# Mutating a nanobody against a Deinococcus dehydratase

The target was 4a-hydroxytetrahydrobiopterin dehydratase from Deinococcus, possibly a single domain of the full protein. The site lay mainly on helices and ran into the loop near the C-terminus, presenting a mix of charged side chains, hydrophobic surface and accessible backbone.

Target sequence: MSRRRLTPDEIAAQLPEAWTAHDTWLERTLTFPTYRAGLECAVRIAEHAEAVDHHPDLLLGYRVLTVRYTTHDRGGVTSHDVAGAAFVNGLLGAAG

Starting nanobody (VHH): EVQLVESGGGLVQAGGSLRLSCVASGITSDLKVMAWYRQPPGNERDWVATINGGRTYYADSVKGRFTVSRDNAKNTLYLQMNSLEPEDTATYYCWDFDRRIWGQGTLVTVSS

Predicted complex (target, then binder):
Amino acid sequence: MSRRRLTPDEIAAQLPEAWTAHDTWLERTLTFPTYRAGLECAVRIAEHAEAVDHHPDLLLGYRVLTVRYTTHDRGGVTSHDVAGAAFVNGLLGAAG
Amino acid sequence: EVQLVESGGGLVQAGGSLRLSCVASGITSDLKVMAWYRQPPGNERDWVATINGGRTYYADSVKGRFTVSRDNAKNTLYLQMNSLEPEDTATYYCWDFDRRIWGQGTLVTVSS
Repeated sequence: MSRRRLTPDEIAAQLPEAWTAHDTWLERTLTFPTYRAGLECAVRIAEHAEAVDHHPDLLLGYRVLTVRYTTHDRGGVTSHDVAGAAFVNGLLGAAG
Repeated sequence: EVQLVESGGGLVQAGGSLRLSCVASGITSDLKVMAWYRQPPGNERDWVATINGGRTYYADSVKGRFTVSRDNAKNTLYLQMNSLEPEDTATYYCWDFDRRIWGQGTLVTVSS
């Protein structure tokens, strides 16, 4: 998978549902029925991140998880960030 | 002891099809979150597909060509791969999110 920084038009064309594109990162805030459900989701995202060697920032608040993807050494969004966002949407199922 | 064993890999020409299996031993037929990943030669693992309850999710690179499914009676996860391309060449792994275990992998080689 390419590590090339995507243009704004490329990001707009590929942005997974419910994600927000910022200049240099993708972000989604998730809500959960319990704090523990948010923690479990964060662990699943972290295990994925270790498997693919591409790590988001995770902020776990009370029944809320904010996920932020960026490619730091490219100063912006790459296909790896888009793929991470798509993976996260798959974890949520119908409830998410 | 729970183990995941992948099978069904092999050599196939571009445009061909393969069906991979991942047999889980020592577990019940409970619904769980499972995924397929792949590791191209000399590269990091990539996410391929996730099955979560009755819903399936795919990486953009395989969407429309690959289908993940599960047979709970056989404790088996499947990956049907159609319209294979040389870029699909990789070792394919299954992952159990709940038990946090990997299978040993099955090699798929797609010739041009």

All structures here, and all verdicts on whether a mutation strengthened, weakened or preserved binding, were computed rather than measured. Residues are numbered sequentially along each chain, not by an antibody scheme.

In the starting model, the binder's framework supplied much of the interface. Its Y37 hydrogen-bonded to target H48, its W47 lay against target H48, A86 and F87, and its W102 met target A51. From CDR3, W95 rested on target E47, F97 contacted target R44, F87 and L91, and D98 formed a salt bridge with that same arginine. CDR2 faced the target's C-terminal stretch. Each round mutated the baseline, meaning the best design up to that point.

## Round 1: V33→H

All told, the V33→H variant was predicted to bind far more weakly. The CDR1 valine had only grazed target R44 and L91, yet with histidine the binder could not be placed reliably. A larger, polar ring may not have fitted where the small branched side chain sat.

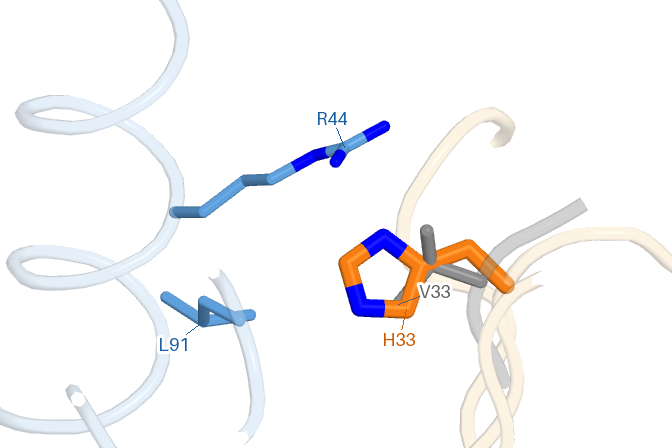
V33→H overlaid on the baseline pose, with the old side chain gray, the new one orange, and target R44 and L91 blue. Each close-up shows one of several predicted models, with close polar atoms joined by dashes; some don't hold up in repeat predictions, and the text doesn't count them.

## Round 2: Y57→L and D98→Q

When Y57→L and D98→Q were introduced, predicted binding weakened sharply. In CDR2, Y57 had lain over target G90 and G93, while binder D98 had paired with target R44. The variant gave up both the flat ring and the negative charge, and no convincing complex emerged. Either mutation could have been responsible.

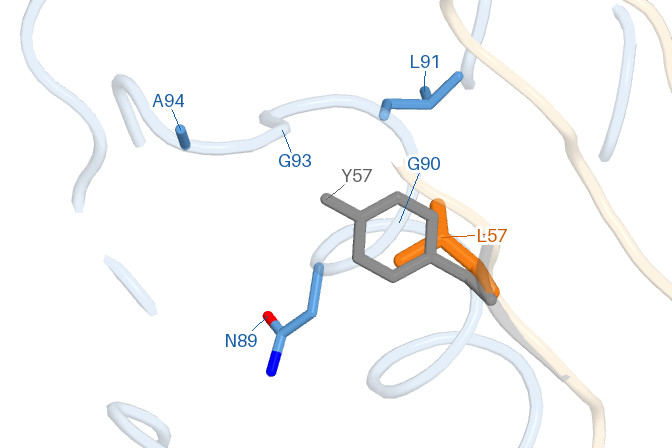
Y57→L overlaid on the baseline pose, near target G90, G93 and A94.

## Round 3: N52→Q and Y57→D

N52→Q with Y57→D was likely a major setback, according to the prediction. Binder N52 had hydrogen-bonded to the backbone of target L91, whereas the longer glutamine bonded farther along, at target A94 and A95. Binder D57 kept contact with target G90 but not G93. Elsewhere, binder F97 left target L91 and binder R100 met target E47. CDR2 may have gripped the target's tail in a less favorable register, though the two mutations were not separated.

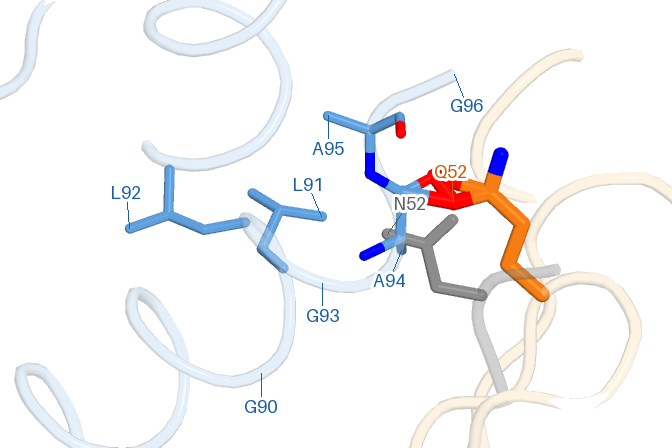
N52→Q beside target L91, A94 and A95.

## Round 4: T50→R

Upon T50→R, the complex was predicted to form far less readily. This CDR2 threonine had sat just within reach of target F87, and the arginine variant yielded no trustworthy binding geometry. A long, charged side chain was probably hard to accommodate against so hydrophobic a patch.

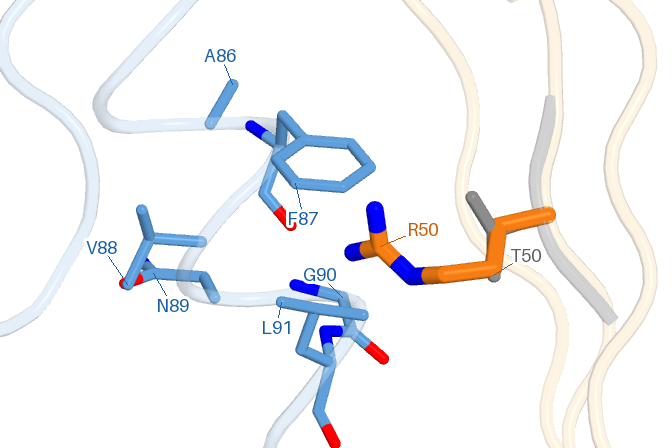
T50→R overlaid on the baseline pose, near target F87, G90 and L91.

## Round 5: Y57→L and D98→S

Overall, the variant with Y57→L and D98→S was computed to bind far more weakly. Like glutamine before it, serine had no charge to offer target R44, and leucine again replaced the ring over target G90 and G93. The binder found no dependable placement. Since both positions had changed together again, the cause stayed unresolved.

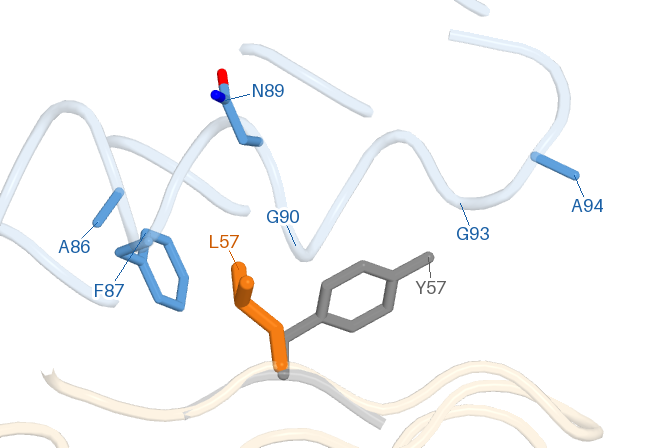
Y57→L overlaid on the baseline pose, with target F87, G90 and G93.

## Round 6: Y57→N and D98→Q

With Y57→N and D98→Q in the binder, modelled binding fell steeply. A small polar amide replaced the tyrosine facing the target's glycines, and the charge that paired with target R44 was again absent. The complex was too uncertain to interpret, so exchanging leucine for asparagine had not rescued the round 2 combination.

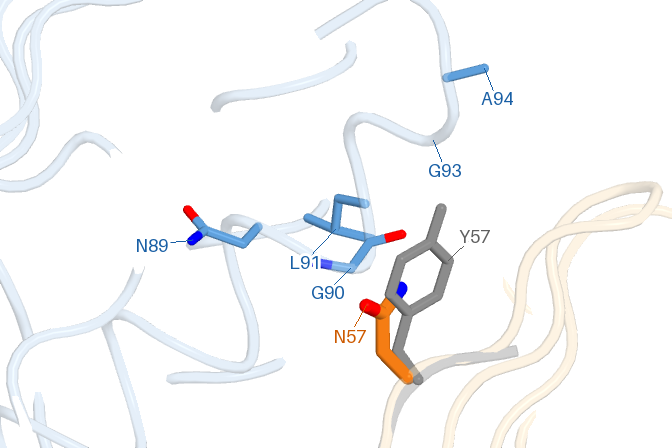
Y57→N overlaid on the baseline pose, near target G90 and G93.

## Round 7: T50→I and F97→M

T50→I with F97→M was a predicted setback. Binder I50 settled against target F87 and G90, where threonine had hardly reached. Binder M97 retained target F87 and L91 but lost R44, and the hydrogen bond from binder N52 moved from target L91 to A94. Losing the aromatic ring may have outweighed the added packing. The starting design remained the baseline.

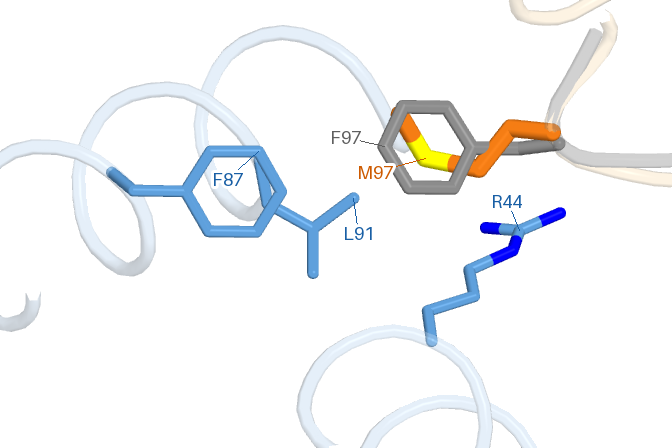
F97→M among target R44, F87 and L91.

## Round 8: Y57→G

Upon Y57→G, the modelled complex formed far more readily. Tyrosine had covered target G90 and G93, while glycine merely brushed G90, and the gains appeared elsewhere. Binder R45 reached target A51, binder T50 met target L91, and binder F97 traded target L91 for E47. Binder E44 also lost its contact with target D53, ending a close approach of two negative charges.

My reading is that removing the side chain let the whole nanobody seat better. Target G90 has no side chain itself, so a partner can come very near the helix there. Y57→G was carried forward.

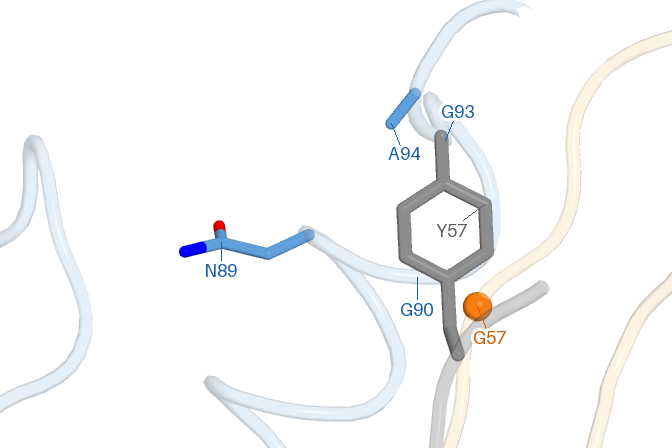
Y57→G opposite target G90 and G93.

## Round 9: G54→D

On balance, the G54→D variant was expected to bind about as well as the baseline. Neither residue made a lasting target contact from this CDR2 position, so the new carboxylate presumably stayed in solvent. The mutation was not kept.

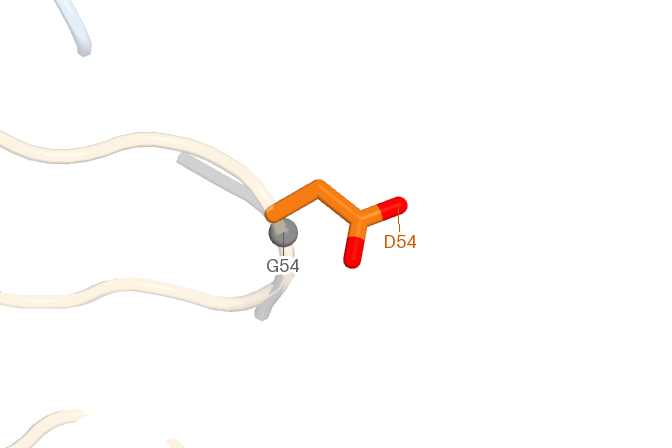
G54→D, with no target residue near enough to be drawn.

## Round 10: T50→I and T56→L

Once T50→I and T56→L were introduced, predicted binding improved. Binder T50 had contacted target L91, and isoleucine extended that packing to target F87 and G90. Binder T56 had shared a backbone hydrogen bond with target A94, whereas leucine made no persistent contact. The better hydrophobic match at binder position 50 seemed the likelier explanation, although neither mutation was tested alone. Both entered the baseline, joining Y57→G.

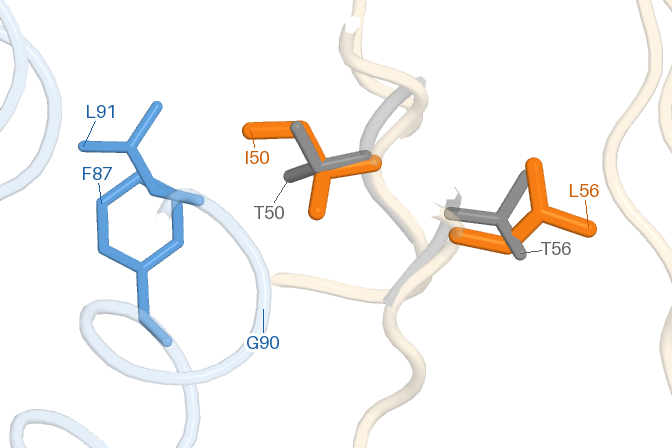
T50→I and T56→L with target F87, G90 and L91.

## Round 11: R55→Q and D98→T

R55→Q with D98→T was likely a wash for predicted binding. In CDR2, R55 had hydrogen-bonded to the backbone of target L92 and lain along L92 and G93. Glutamine stayed against target L92 and bonded to the backbone of G90 instead. Binder T98 lost the salt bridge to target R44 and formed nothing steady in its place. That bridge therefore looked dispensable in this background, unless the glutamine compensated. The baseline was unchanged.

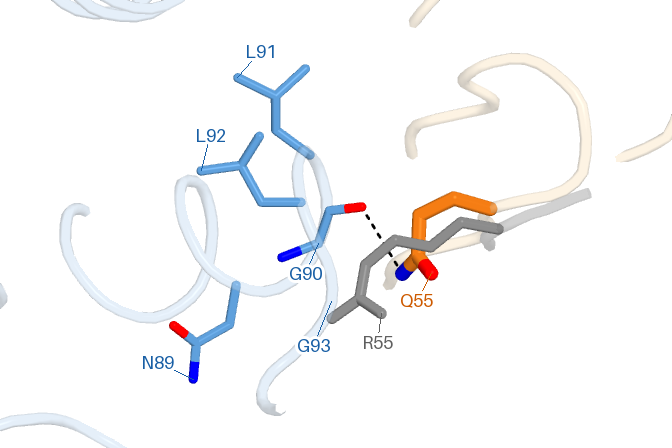
R55→Q beside target G90, L92 and G93.

## Round 12: D98→E and R100→Y

After D98→E and R100→Y, the complex was computed to form much less readily. In the baseline's CDR3, D98 had paired with target R44 and R100 with target E47. Both salt bridges vanished, even though glutamate preserved the negative charge. The binder shifted its pose, with its Y100 against target H48, A83 and F87 and its R45 no longer on target A51. Given round 11, I suspected the loss of binder R100 most, but it was not isolated.

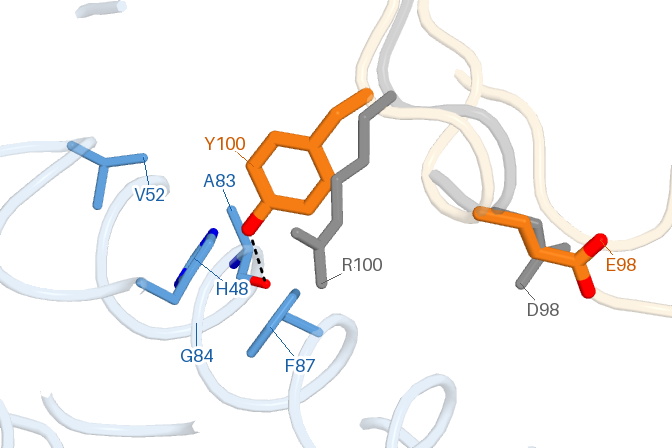
R100→Y and D98→E, with the old binder overlaid on the new pose, near target H48, A83 and F87.

## Round 13: F97→A

All told, the F97→A variant bound far more weakly in the prediction. The phenyl ring had spanned target R44, E47 and F87, while alanine reached only R44. This single mutation gave direct evidence that the ring mattered, probably because it filled the space between the target's helices.

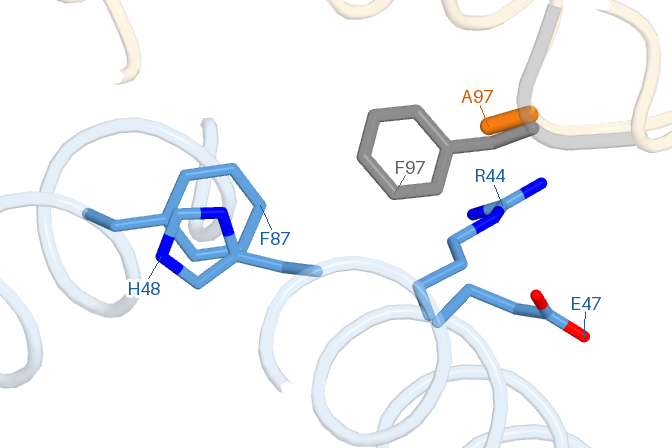
F97→A facing target R44, E47, H48 and F87.

## Round 14: G57→I

When G57→I was introduced, expected binding dropped sharply. Glycine had only skimmed target G90, and the isoleucine variant could not be positioned with confidence. A branched side chain plausibly blocked close approach to the helix. Size alone was not the explanation, since the larger tyrosine had allowed a defined complex, so shape or backbone flexibility may also have counted.

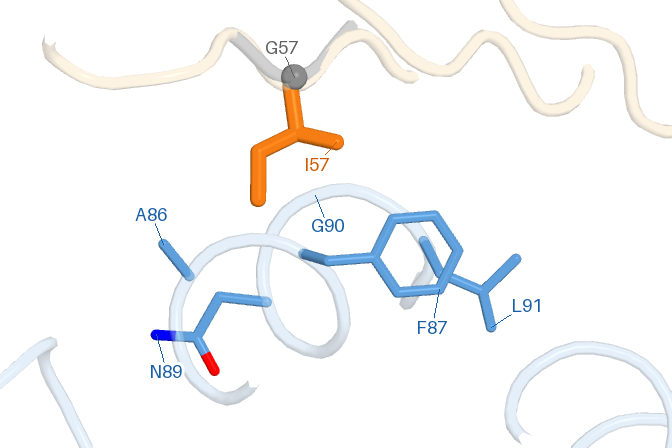
G57→I overlaid on the baseline pose, near target A86, N89 and G90.

## Round 15: R55→N

R55→N was predicted to be a wash. The shorter asparagine lost arginine's hydrogen bond to the backbone of target L92 and made only glancing contact from target G90 to G93, while binder F97 picked up target H48. The arginine's hold on this loop apparently added little net benefit. The baseline kept R55.

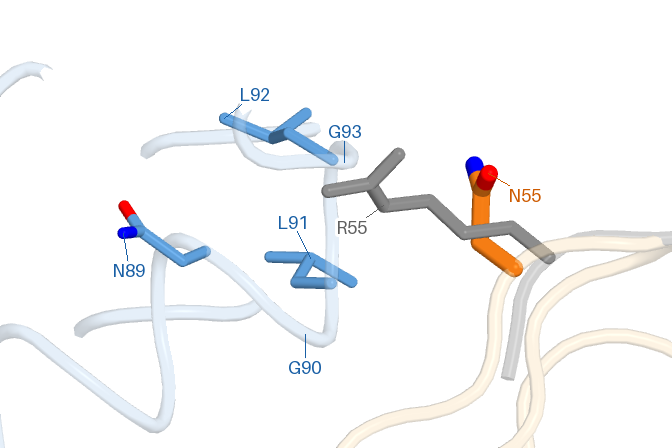
R55→N alongside target G90, L91, L92 and G93.

## Round 16: I50→R and R55→M

Upon I50→R and R55→M, the modelled complex formed far less readily. Isoleucine had covered target F87, G90 and L91, and binder R55 had held the adjoining loop, but the variant gave no reliable arrangement to compare. Binder position 55 had tolerated other changes, whereas arginine at 50 had been damaging by itself in round 4. Bulk and charge against the hydrophobic patch were thus the likelier cause.

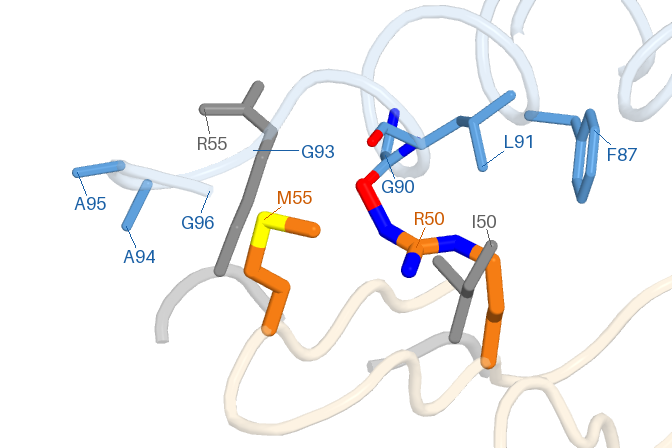
I50→R and R55→M with target F87, G90, L91 and G93.

## Round 17: R55→Q and F97→W

R55→Q with F97→W was computed to be a large setback. Binder Q55 touched target G93 and bonded to the backbone of A94. Tryptophan kept the phenylalanine's partners and added target H48, but binder R45 lost target A51 and binder W95 lost target E47. Because R55→Q had been tolerated in round 11, albeit with a different partner mutation, I inferred that the larger indole pushed neighboring parts of the interface apart.

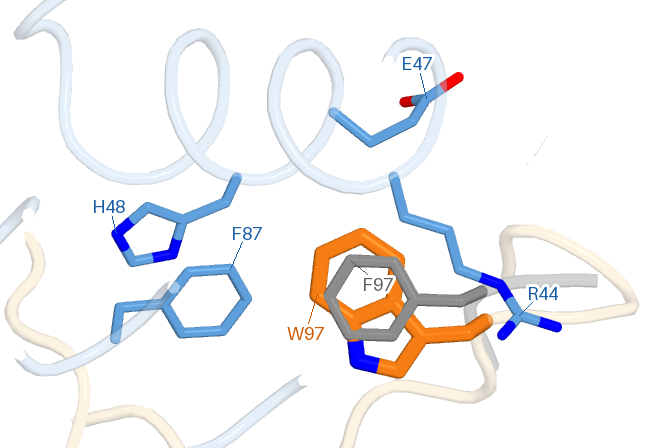
F97→W against target R44, E47, H48 and F87.

## The design with T50→I, T56→L and Y57→G

The best design was the baseline set in round 10. It was predicted to bind far better than the starting nanobody, and its interface was modelled with confidence.

Final sequence: EVQLVESGGGLVQAGGSLRLSCVASGITSDLKVMAWYRQPPGNERDWVAIINGGRLGYADSVKGRFTVSRDNAKNTLYLQMNSLEPEDTATYYCWDFDRRIWGQGTLVTVSS

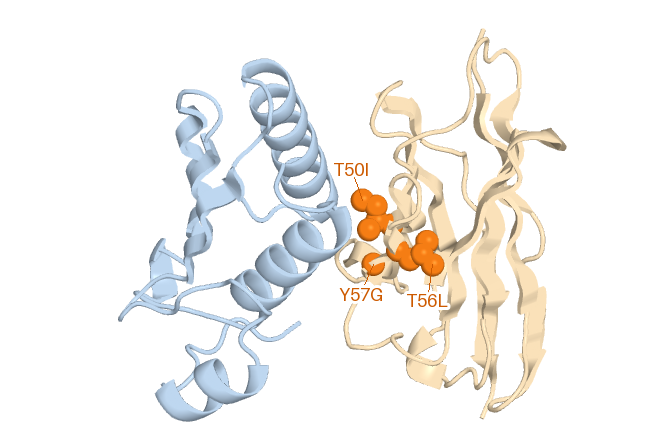
The whole final complex, with the target pale blue, the binder pale orange, and the side chains changed from the start as orange spheres.

## What this target wanted from a binder

The predictions favored a closely seated binder with aromatic residues across the helices. Binder F97, against target R44, E47 and F87, was the best-supported anchor: alanine was far worse, and variants carrying methionine or tryptophan also lost ground. Binder Y37, W47, W95 and W102 covered the surface around target E47, H48, A51 and F87, though none was mutated.

In CDR2, the models favored glycine at 57 opposite target G90, and probably a compact hydrophobic residue such as isoleucine at 50, against target F87 and L91. Binder N52 seemed worth keeping for its hydrogen bond to the target's backbone, although it was only changed in combination. Binder positions 54 and 55 had some latitude. In CDR3, D98 and R100 complemented target R44 and E47, and the aspartate appeared replaceable in at least one background.

The predictions argued against arginine at binder position 50, histidine in place of the small V33, a bulky side chain at 57, and changes that broke both CDR3 salt bridges. They rewarded the fit of the whole binding face more than extra contacts at any one side chain.